Side-chain choices in a nanobody against CipC-like antibiotic response protein

The target is CipC-like antibiotic response protein: MGFFDDDSHQARAHQEYHNLDHSNEEHKSKFSHELVAGAASWESMRAYEHHCEKNGKPASHAHAKELLAGFAGAFVDKEFESKGLDFLDKERAKHHAKQQVEEASRREYY

The starting nanobody, numbered sequentially along its chain, is: EVQLVESGGGLVQPGGSLRLSCAASGIMFDMYSMGWFRQAPGQEREFVALIKNGGDGTDYSDSAKGRFTISRDNAKNTVYLQMNSLKPEDTGVYFCAALVFGTTADDFTDADYWGQGTQVTVSS

Here is the predicted structure of the unmutated complex.
Amino acid sequence: MGFFDDDSHQARAHQEYHNLDHSNEEHKSKFSHELVAGAASWESMRAYEHHCEKNGKPASHAHAKELLAGFAGAFVDKEFESKGLDFLDKERAKHHAKQQVEEASRREYY
Amino acid sequence: EVQLVESGGGLVQPGGSLRLSCAASGIMFDMYSMGWFRQAPGQEREFVALIKNGGDGTDYSDSAKGRFTISRDNAKNTVYLQMNSLKPEDTGVYFCAALVFGTTADDFTDADYWGQGTQVTVSS
């Protein structure tokens, strides 16, 4: 996937997260705010890539970071709400997802 | 891997009903607006219905208004199309589409993901 290598933490987190069943009690111990953050950051970068294909890249790294942070925060918020992940630390997941997409975005502007 | 899998198509008589389902996997579904499109042989794919992320709003083509209802179940990662009062002109392959930040039918021309389609045939 574009900004993340296939063997990145984010690619692995995305695959692992979507292989878990949030309604299965045996799976709950495998969820963590880091797992959700990695999956959300991966999905945010893909959504950002598709957004840029349609609308062009943001004019500056600062604008790109703002957009990606918005995506990452929204992905975490919506996933927690829709999948009932309140047993996890949502704010830490959001923070980590935003950090990961912001760091990944630096490669676009070098 | 991201997949959108449609089901529920089939052969039905005019005036009948069908309920289509589209199950999504590999995406954080609630962030996506979902849409249904259809394509008859020799025709361009045309918009049928959409439902915005979070379920806050829907839109329908003129031909679908009053007969079709789109809905979603975010816990099951599934979008539905209830089709009532079916007519022969509703015949075609129905495709599910997913789009982050989608708000209008025109936005879906570049949808993030498309399903493989399910056949709906309305005939005596």

Nothing here comes from a binding experiment; every structure and effect is predicted.

The binder's Asp30, in CDR1, rests against target Lys78 and Ser82, near the like charge of Glu81. Should we expect Asp30Asn to leave binding intact, or change it? Leave it intact, by prediction. Asparagine keeps both contacts without the charge, which suggests that relieving the repulsion is not enough to help. The starting design remains the current lead.

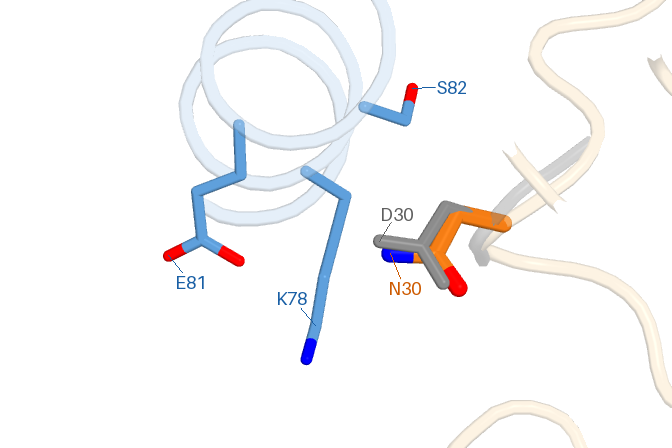
Asp30Asn, with the old side chain in gray, the new one in orange, and target Lys78, Glu81 and Ser82 in blue. These views use one predicted model apiece and draw its polar contacts as dashes; the discussion ignores those that don't recur across predictions.

Met28 in CDR1 nestles among target Tyr17, Ala39, Ala40, Glu43, Phe75 and Glu79, and its backbone hydrogen-bonds to Glu43. In CDR3, Asp110 contacts target His50 and Lys54, and Tyr113 hydrogen-bonds to target Arg46. Would Met28Gln, Asp110Leu and Tyr113Lys together help or hurt? They hurt predicted binding badly, and no reliable bound structure emerges. A polar amide may suit methionine's pocket poorly, and lysine may repel target Arg46, but the effects cannot be separated.

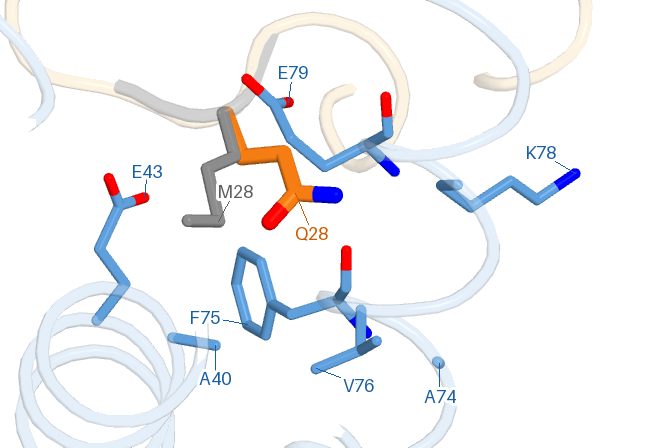
Met28Gln laid onto the earlier pose, with target Ala40, Glu43, Phe75 and Glu79.

The binder's Phe29 in CDR1 grazes target Glu79, Asp30 lies against target Lys78 and Ser82, and Val100 in CDR3 meets target Ala47. Should the combination of Phe29Val, Asp30Ser and Val100Ile be avoided? Yes, predicted binding drops sharply, and the nanobody cannot be placed with confidence. Phe29 may support its own loop, or isoleucine may crowd the interface, though neither idea is tested alone.

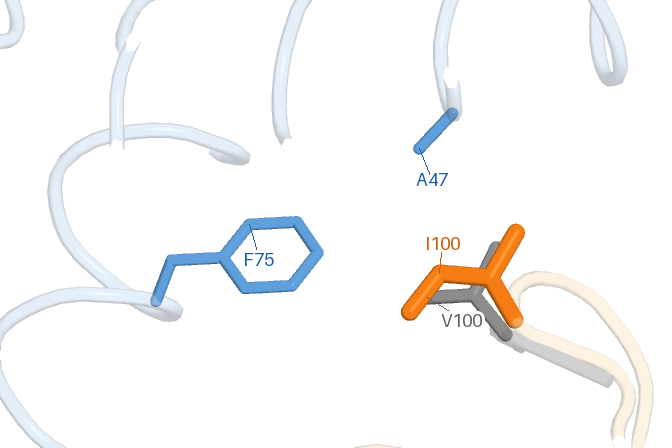
Val100Ile laid onto the earlier pose, with target Ala47 and Phe75.

What is the likely effect of Asp30Ser alone, at the binder position facing target Lys78 and Ser82? A predicted gain in binding, and this variant becomes the current lead. Serine hydrogen-bonds to the backbone of target Lys78. The backbones of binder Gly26 and Asp110 gain hydrogen bonds to target Arg46 and Lys54 respectively, while binder Tyr113 loses its packing against Arg46. Since asparagine also removes the charge, serine's small size or new bond is the likelier explanation. The preceding loss now points toward Phe29Val, Val100Ile or both.

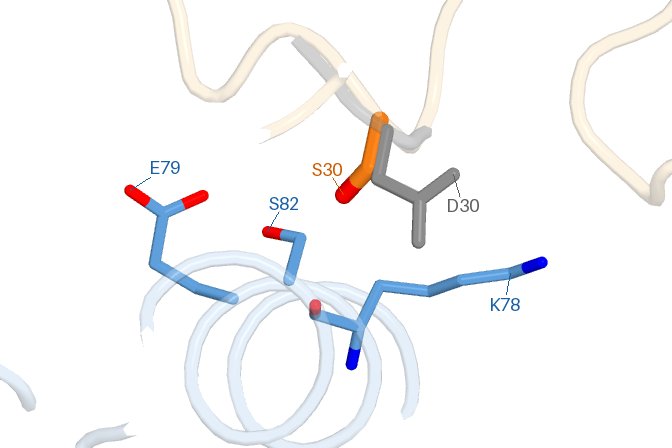
Asp30Ser with target Lys78, Glu79 and Ser82.

The binder's Met28 occupies the pocket that includes target Tyr17, Ala39 and Phe75. Would Met28Ile preserve binding, or change it? The prediction is a large change for the worse, with no dependable placement on the target. Isoleucine is also hydrophobic, but it is shorter and branches near the backbone, so the pocket probably needs methionine's reach and flexibility.

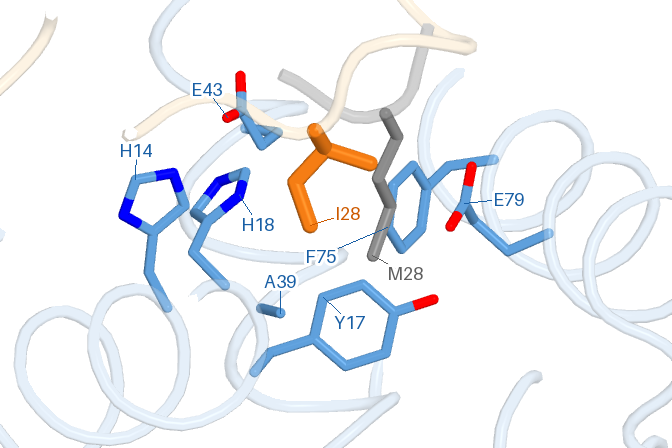
Met28Ile with target Tyr17, Ala39, Glu43 and Phe75.

Would Met28Ser, replacing the same binder methionine beside target Ala40 and Phe75, help or hurt the interaction? It hurts greatly in the model, which settles on no clear complex. Serine is small and polar, and would presumably leave most of the pocket empty.

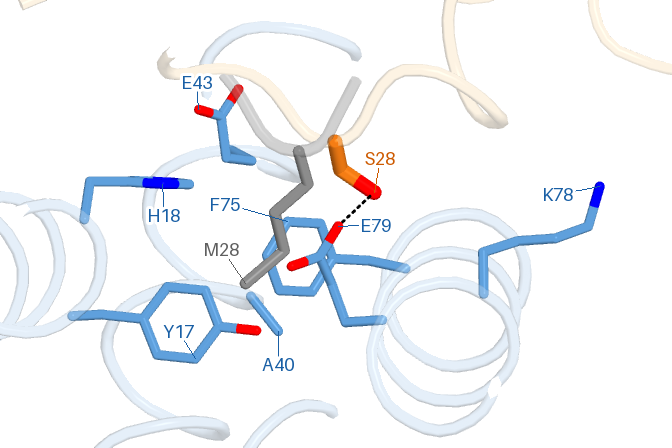
Met28Ser with target Tyr17, Ala40, Glu43 and Phe75.

Ile27 in CDR1 lightly touches target His18, Glu43 and Arg46, and Gly54 in CDR2 brushes target Lys78. The binder's Tyr113 hydrogen-bonds to target Arg46 and leans on His50. Should Ile27Val, Gly54Ala and Tyr113Met together be avoided? Not necessarily; predicted binding is about the same, and the current lead stays. Valine keeps the light contacts, alanine makes no steady one, and methionine only grazes target Arg46, which also loses its bond to binder Gly26. The tyrosine's hydrogen bond appears dispensable here.

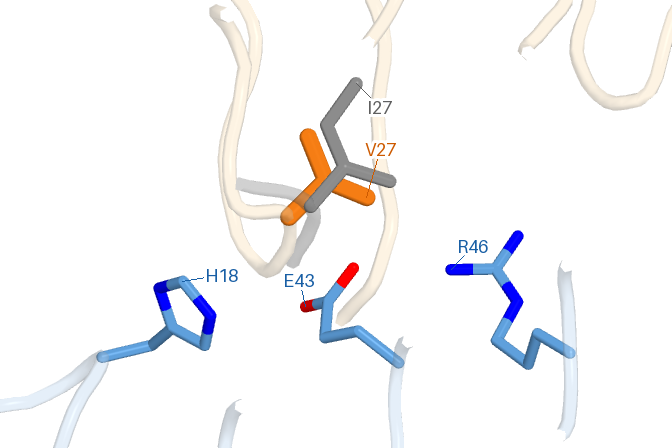
Ile27Val with target His18, Glu43 and Arg46.

Gly26 in CDR1 hydrogen-bonds through its backbone to target His14 and Arg46, while binder Ile27 and Gly54 make the glancing contacts just described. What is the likely effect of combining Gly26Ser, Ile27Asp and Gly54Trp? A heavy loss of predicted binding, with no trustworthy bound structure. Aspartate might repel target Glu43, and tryptophan might be too bulky, but no single substitution can be blamed.

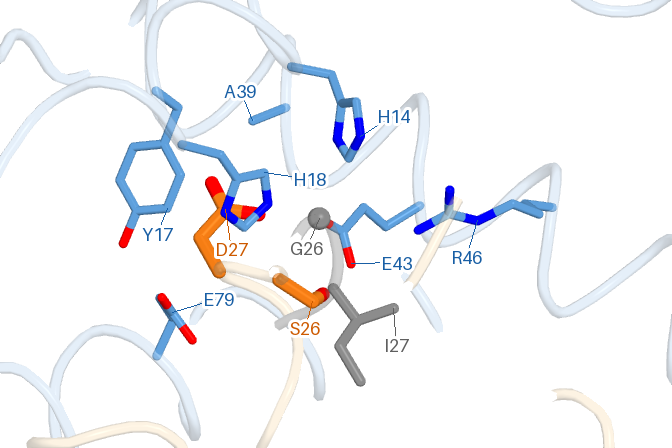
Gly26Ser and Ile27Asp laid onto the earlier pose, with target His14, His18, Glu43 and Arg46.

Should we expect Met28Thr, at the binder position surrounded by target Tyr17, Ala39, Ala40 and Phe75, to leave binding intact or change it? Predicted binding changes much for the worse, and the nanobody's placement becomes uncertain. Threonine is short, branched and polar. Like isoleucine and serine, it probably cannot fill the space that methionine does.

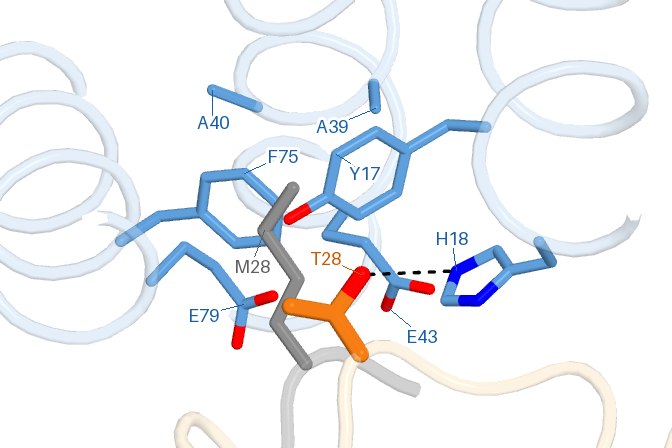
Met28Thr with target Tyr17, Ala39, Ala40 and Phe75.

Met31 in CDR1 lies against target Ala74, Phe75 and Lys78. Would Met31Asp help or hurt? It is predicted to hurt severely, and no convincing complex forms. Although aspartate could in principle pair with lysine, this patch offers a methyl group, an aromatic ring and the lysine's hydrocarbon stem, where burying a charge is probably costly.

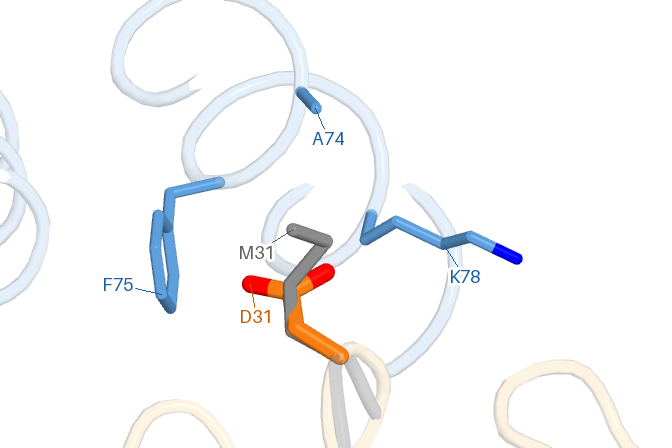
Met31Asp laid onto the earlier pose, with target Ala74, Phe75 and Lys78.

The binder's Gly26 meets target His14 and Arg46 through its backbone alone. Should Gly26Arg be avoided? No, it boosts predicted binding, and it joins Ser30 in the current lead. Arginine packs against target His18 and hydrogen-bonds to target Asn19 and the backbone of Gln15. Its long stem and hydrogen-donating tip seem to reach a stretch of helix that glycine cannot.

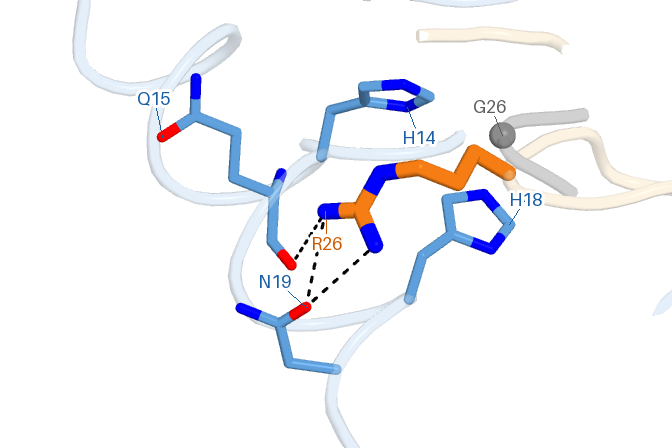
Gly26Arg with target His14, Gln15, His18 and Asn19.

The binder's Ser30 hydrogen-bonds to the backbone of target Lys78. In CDR3, Leu99 skims target Lys54, and Tyr113 both bonds to and rests on target Arg46. What is the likely effect of Ser30Ala, Leu99Tyr and Tyr113Phe together? A gain in predicted binding, so all three enter the current lead.

Alanine sits against target Lys78, tyrosine lightly touches target His50, His51 and Asn55, and phenylalanine keeps the packing on target Arg46. Binder Phe101, Ala111 and Asp112 gain contacts with target His51, His50 and Arg46 respectively, while binder Asp110 and Asp112 lose hydrogen bonds to target Lys54 and His50. A better-seated CDR3 may explain the gain, but the credit belongs to the set.

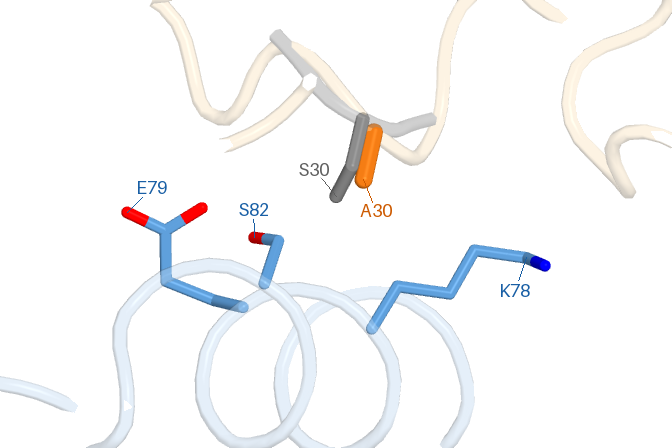
Ser30Ala with target Lys78, Glu79 and Ser82.

The binder's Ile27 now just brushes target His18 and Glu43. Would Ile27Phe leave binding intact, or change it? Predicted binding stays about level, and the current lead keeps isoleucine. The ring only grazes those residues and target Arg46. Elsewhere, binder Val100 and Asp112 gain contacts while Tyr32, Phe101 and Ala111 lose some, shifts that may cancel out.

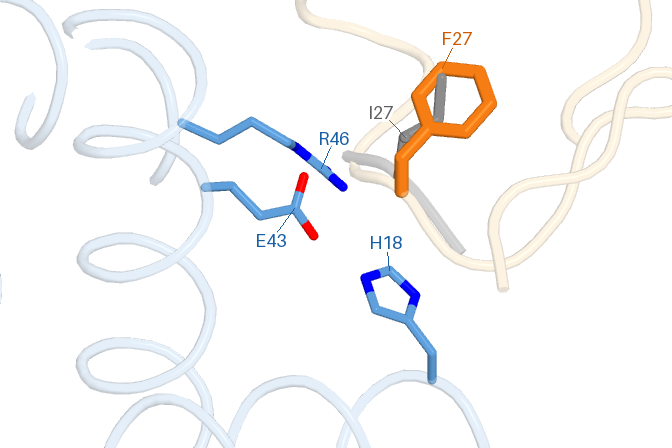
Ile27Phe with target His18, Glu43 and Arg46.

Tyr32 in CDR1 rests on target Phe75 and hydrogen-bonds to target Arg46. Would Tyr32Lys help or hurt? It hurts modelled binding greatly. The nanobody adopts a different pose, with the lysine against target His50. Losing the aromatic ring and bringing a positive charge near Arg46 plausibly both disfavor the earlier arrangement.

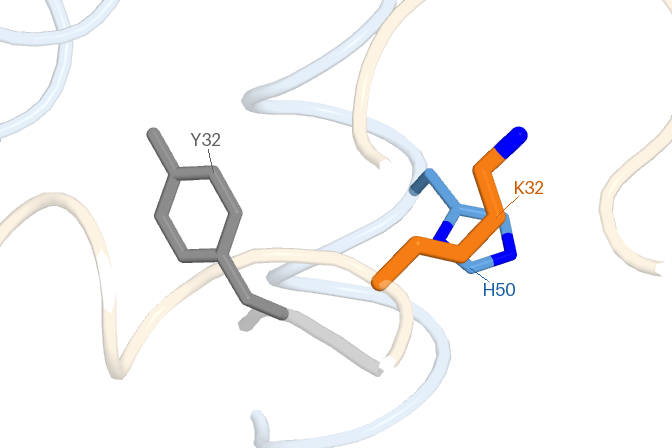
Tyr32Lys with target His50, the old binder laid onto the new pose.

The binder's Arg26 lies along target His18 and bonds to target Asn19 and the Gln15 backbone. Should Arg26Leu be avoided? Yes, predicted binding falls steeply, leaving no reliable pose. Leucine's side chain cannot make those hydrogen bonds. Yet glycine lacks them too and is tolerated in earlier designs, so a branched, oily group may itself fit poorly at this polar site.

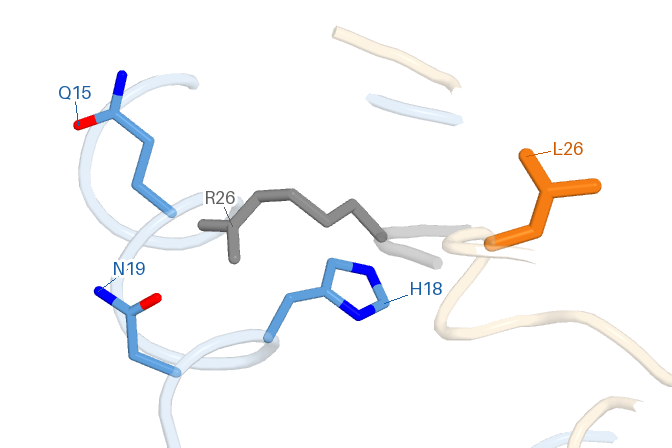
Arg26Leu laid onto the earlier pose, with target Gln15, His18 and Asn19.

The binder's Tyr32 contacts target Phe75 and Arg46. In CDR3, the Ala111 backbone bonds to target His50, and Asp112 packs against target His50 and Arg46, forming a salt bridge with the latter. What is the likely effect of Tyr32Asn, Ala111Tyr and Asp112Asn together? A large predicted loss, with no well-defined complex. Removing the Tyr32 ring is a reasonable suspect given the lysine result, though added bulk at 111 or the missing salt bridge could contribute.

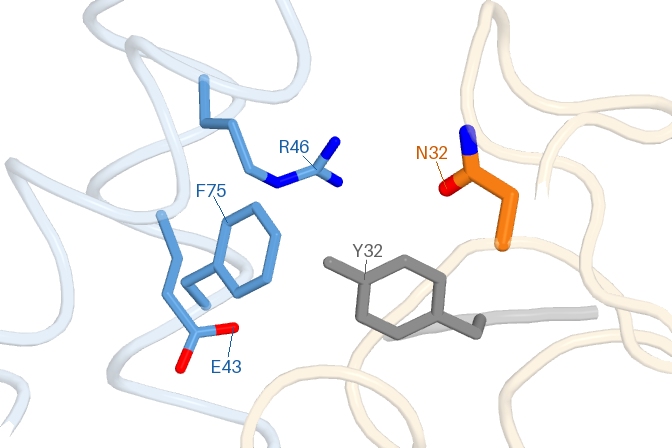
Tyr32Asn laid onto the earlier pose, with target Glu43, Arg46 and Phe75.

Should we expect Asp112Ser, replacing the binder aspartate that pairs with target Arg46 and touches His50, to leave binding intact or change it? Leave it intact, according to the prediction, and the current lead is unchanged. Serine packs against target His50 and hydrogen-bonds to it. Binder Arg26, Val100 and Phe113 gain contacts, while Tyr32, Asp110 and Ala111 lose hydrogen bonds. The salt bridge therefore seems replaceable.

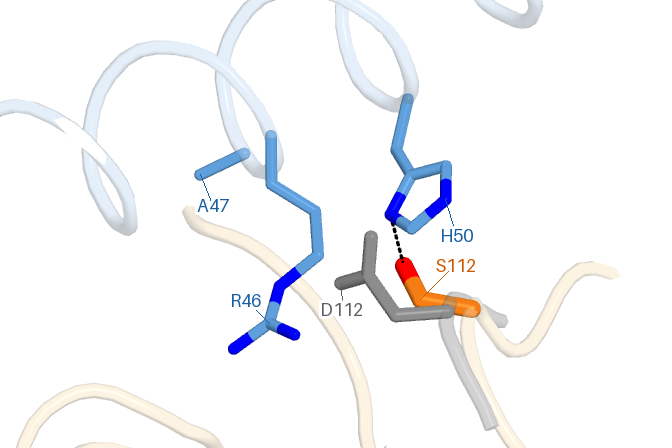
Asp112Ser with target Arg46, Ala47 and His50.

The best design overall carries Gly26Arg, Asp30Ala, Leu99Tyr and Tyr113Phe relative to the start. It has a confidently modelled interface and is predicted to bind far better than the starting nanobody.

Its sequence is: EVQLVESGGGLVQPGGSLRLSCAASRIMFAMYSMGWFRQAPGQEREFVALIKNGGDGTDYSDSAKGRFTISRDNAKNTVYLQMNSLKPEDTGVYFCAAYVFGTTADDFTDADFWGQGTQVTVSS

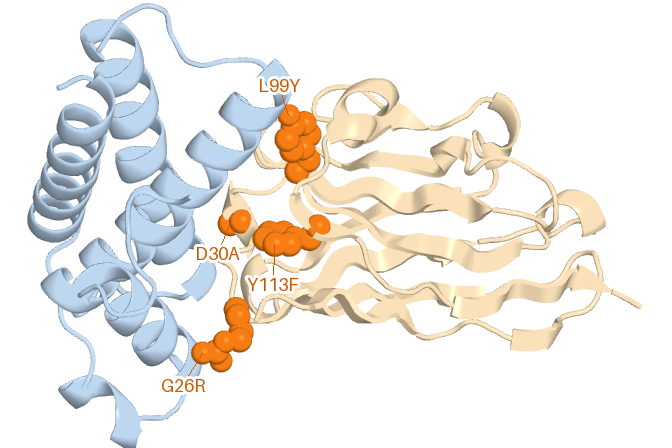
The final complex, with the target in pale blue, the binder in pale orange and the side chains that differ from the start as orange spheres.

Against this target, the predictions favor a binder anchored by CDR1. They call for long, flexible methionine at 28, in the pocket lined by target Tyr17, Ala39, Ala40 and Phe75, with nonpolar Met31 and aromatic Tyr32 also covering that phenylalanine. Arginine is favored at binder position 26, where it reaches target Gln15, His18 and Asn19. A small, uncharged residue suits position 30 beside target Lys78: serine helps alone, and alanine is part of a favorable set.

CDR3, which meets the target around Arg46, His50 and Lys54, appears more forgiving. Serine can replace Asp112, and phenylalanine or methionine is tolerated at 113 in the combinations tried. Position 27 in CDR1 likewise accepts several hydrophobic side chains. The predictions argue against short or branched residues at binder position 28, aspartate at 31, lysine at 32 and leucine at 26. Changing Phe29 and Val100 together also deserves caution, although the responsible position is unresolved.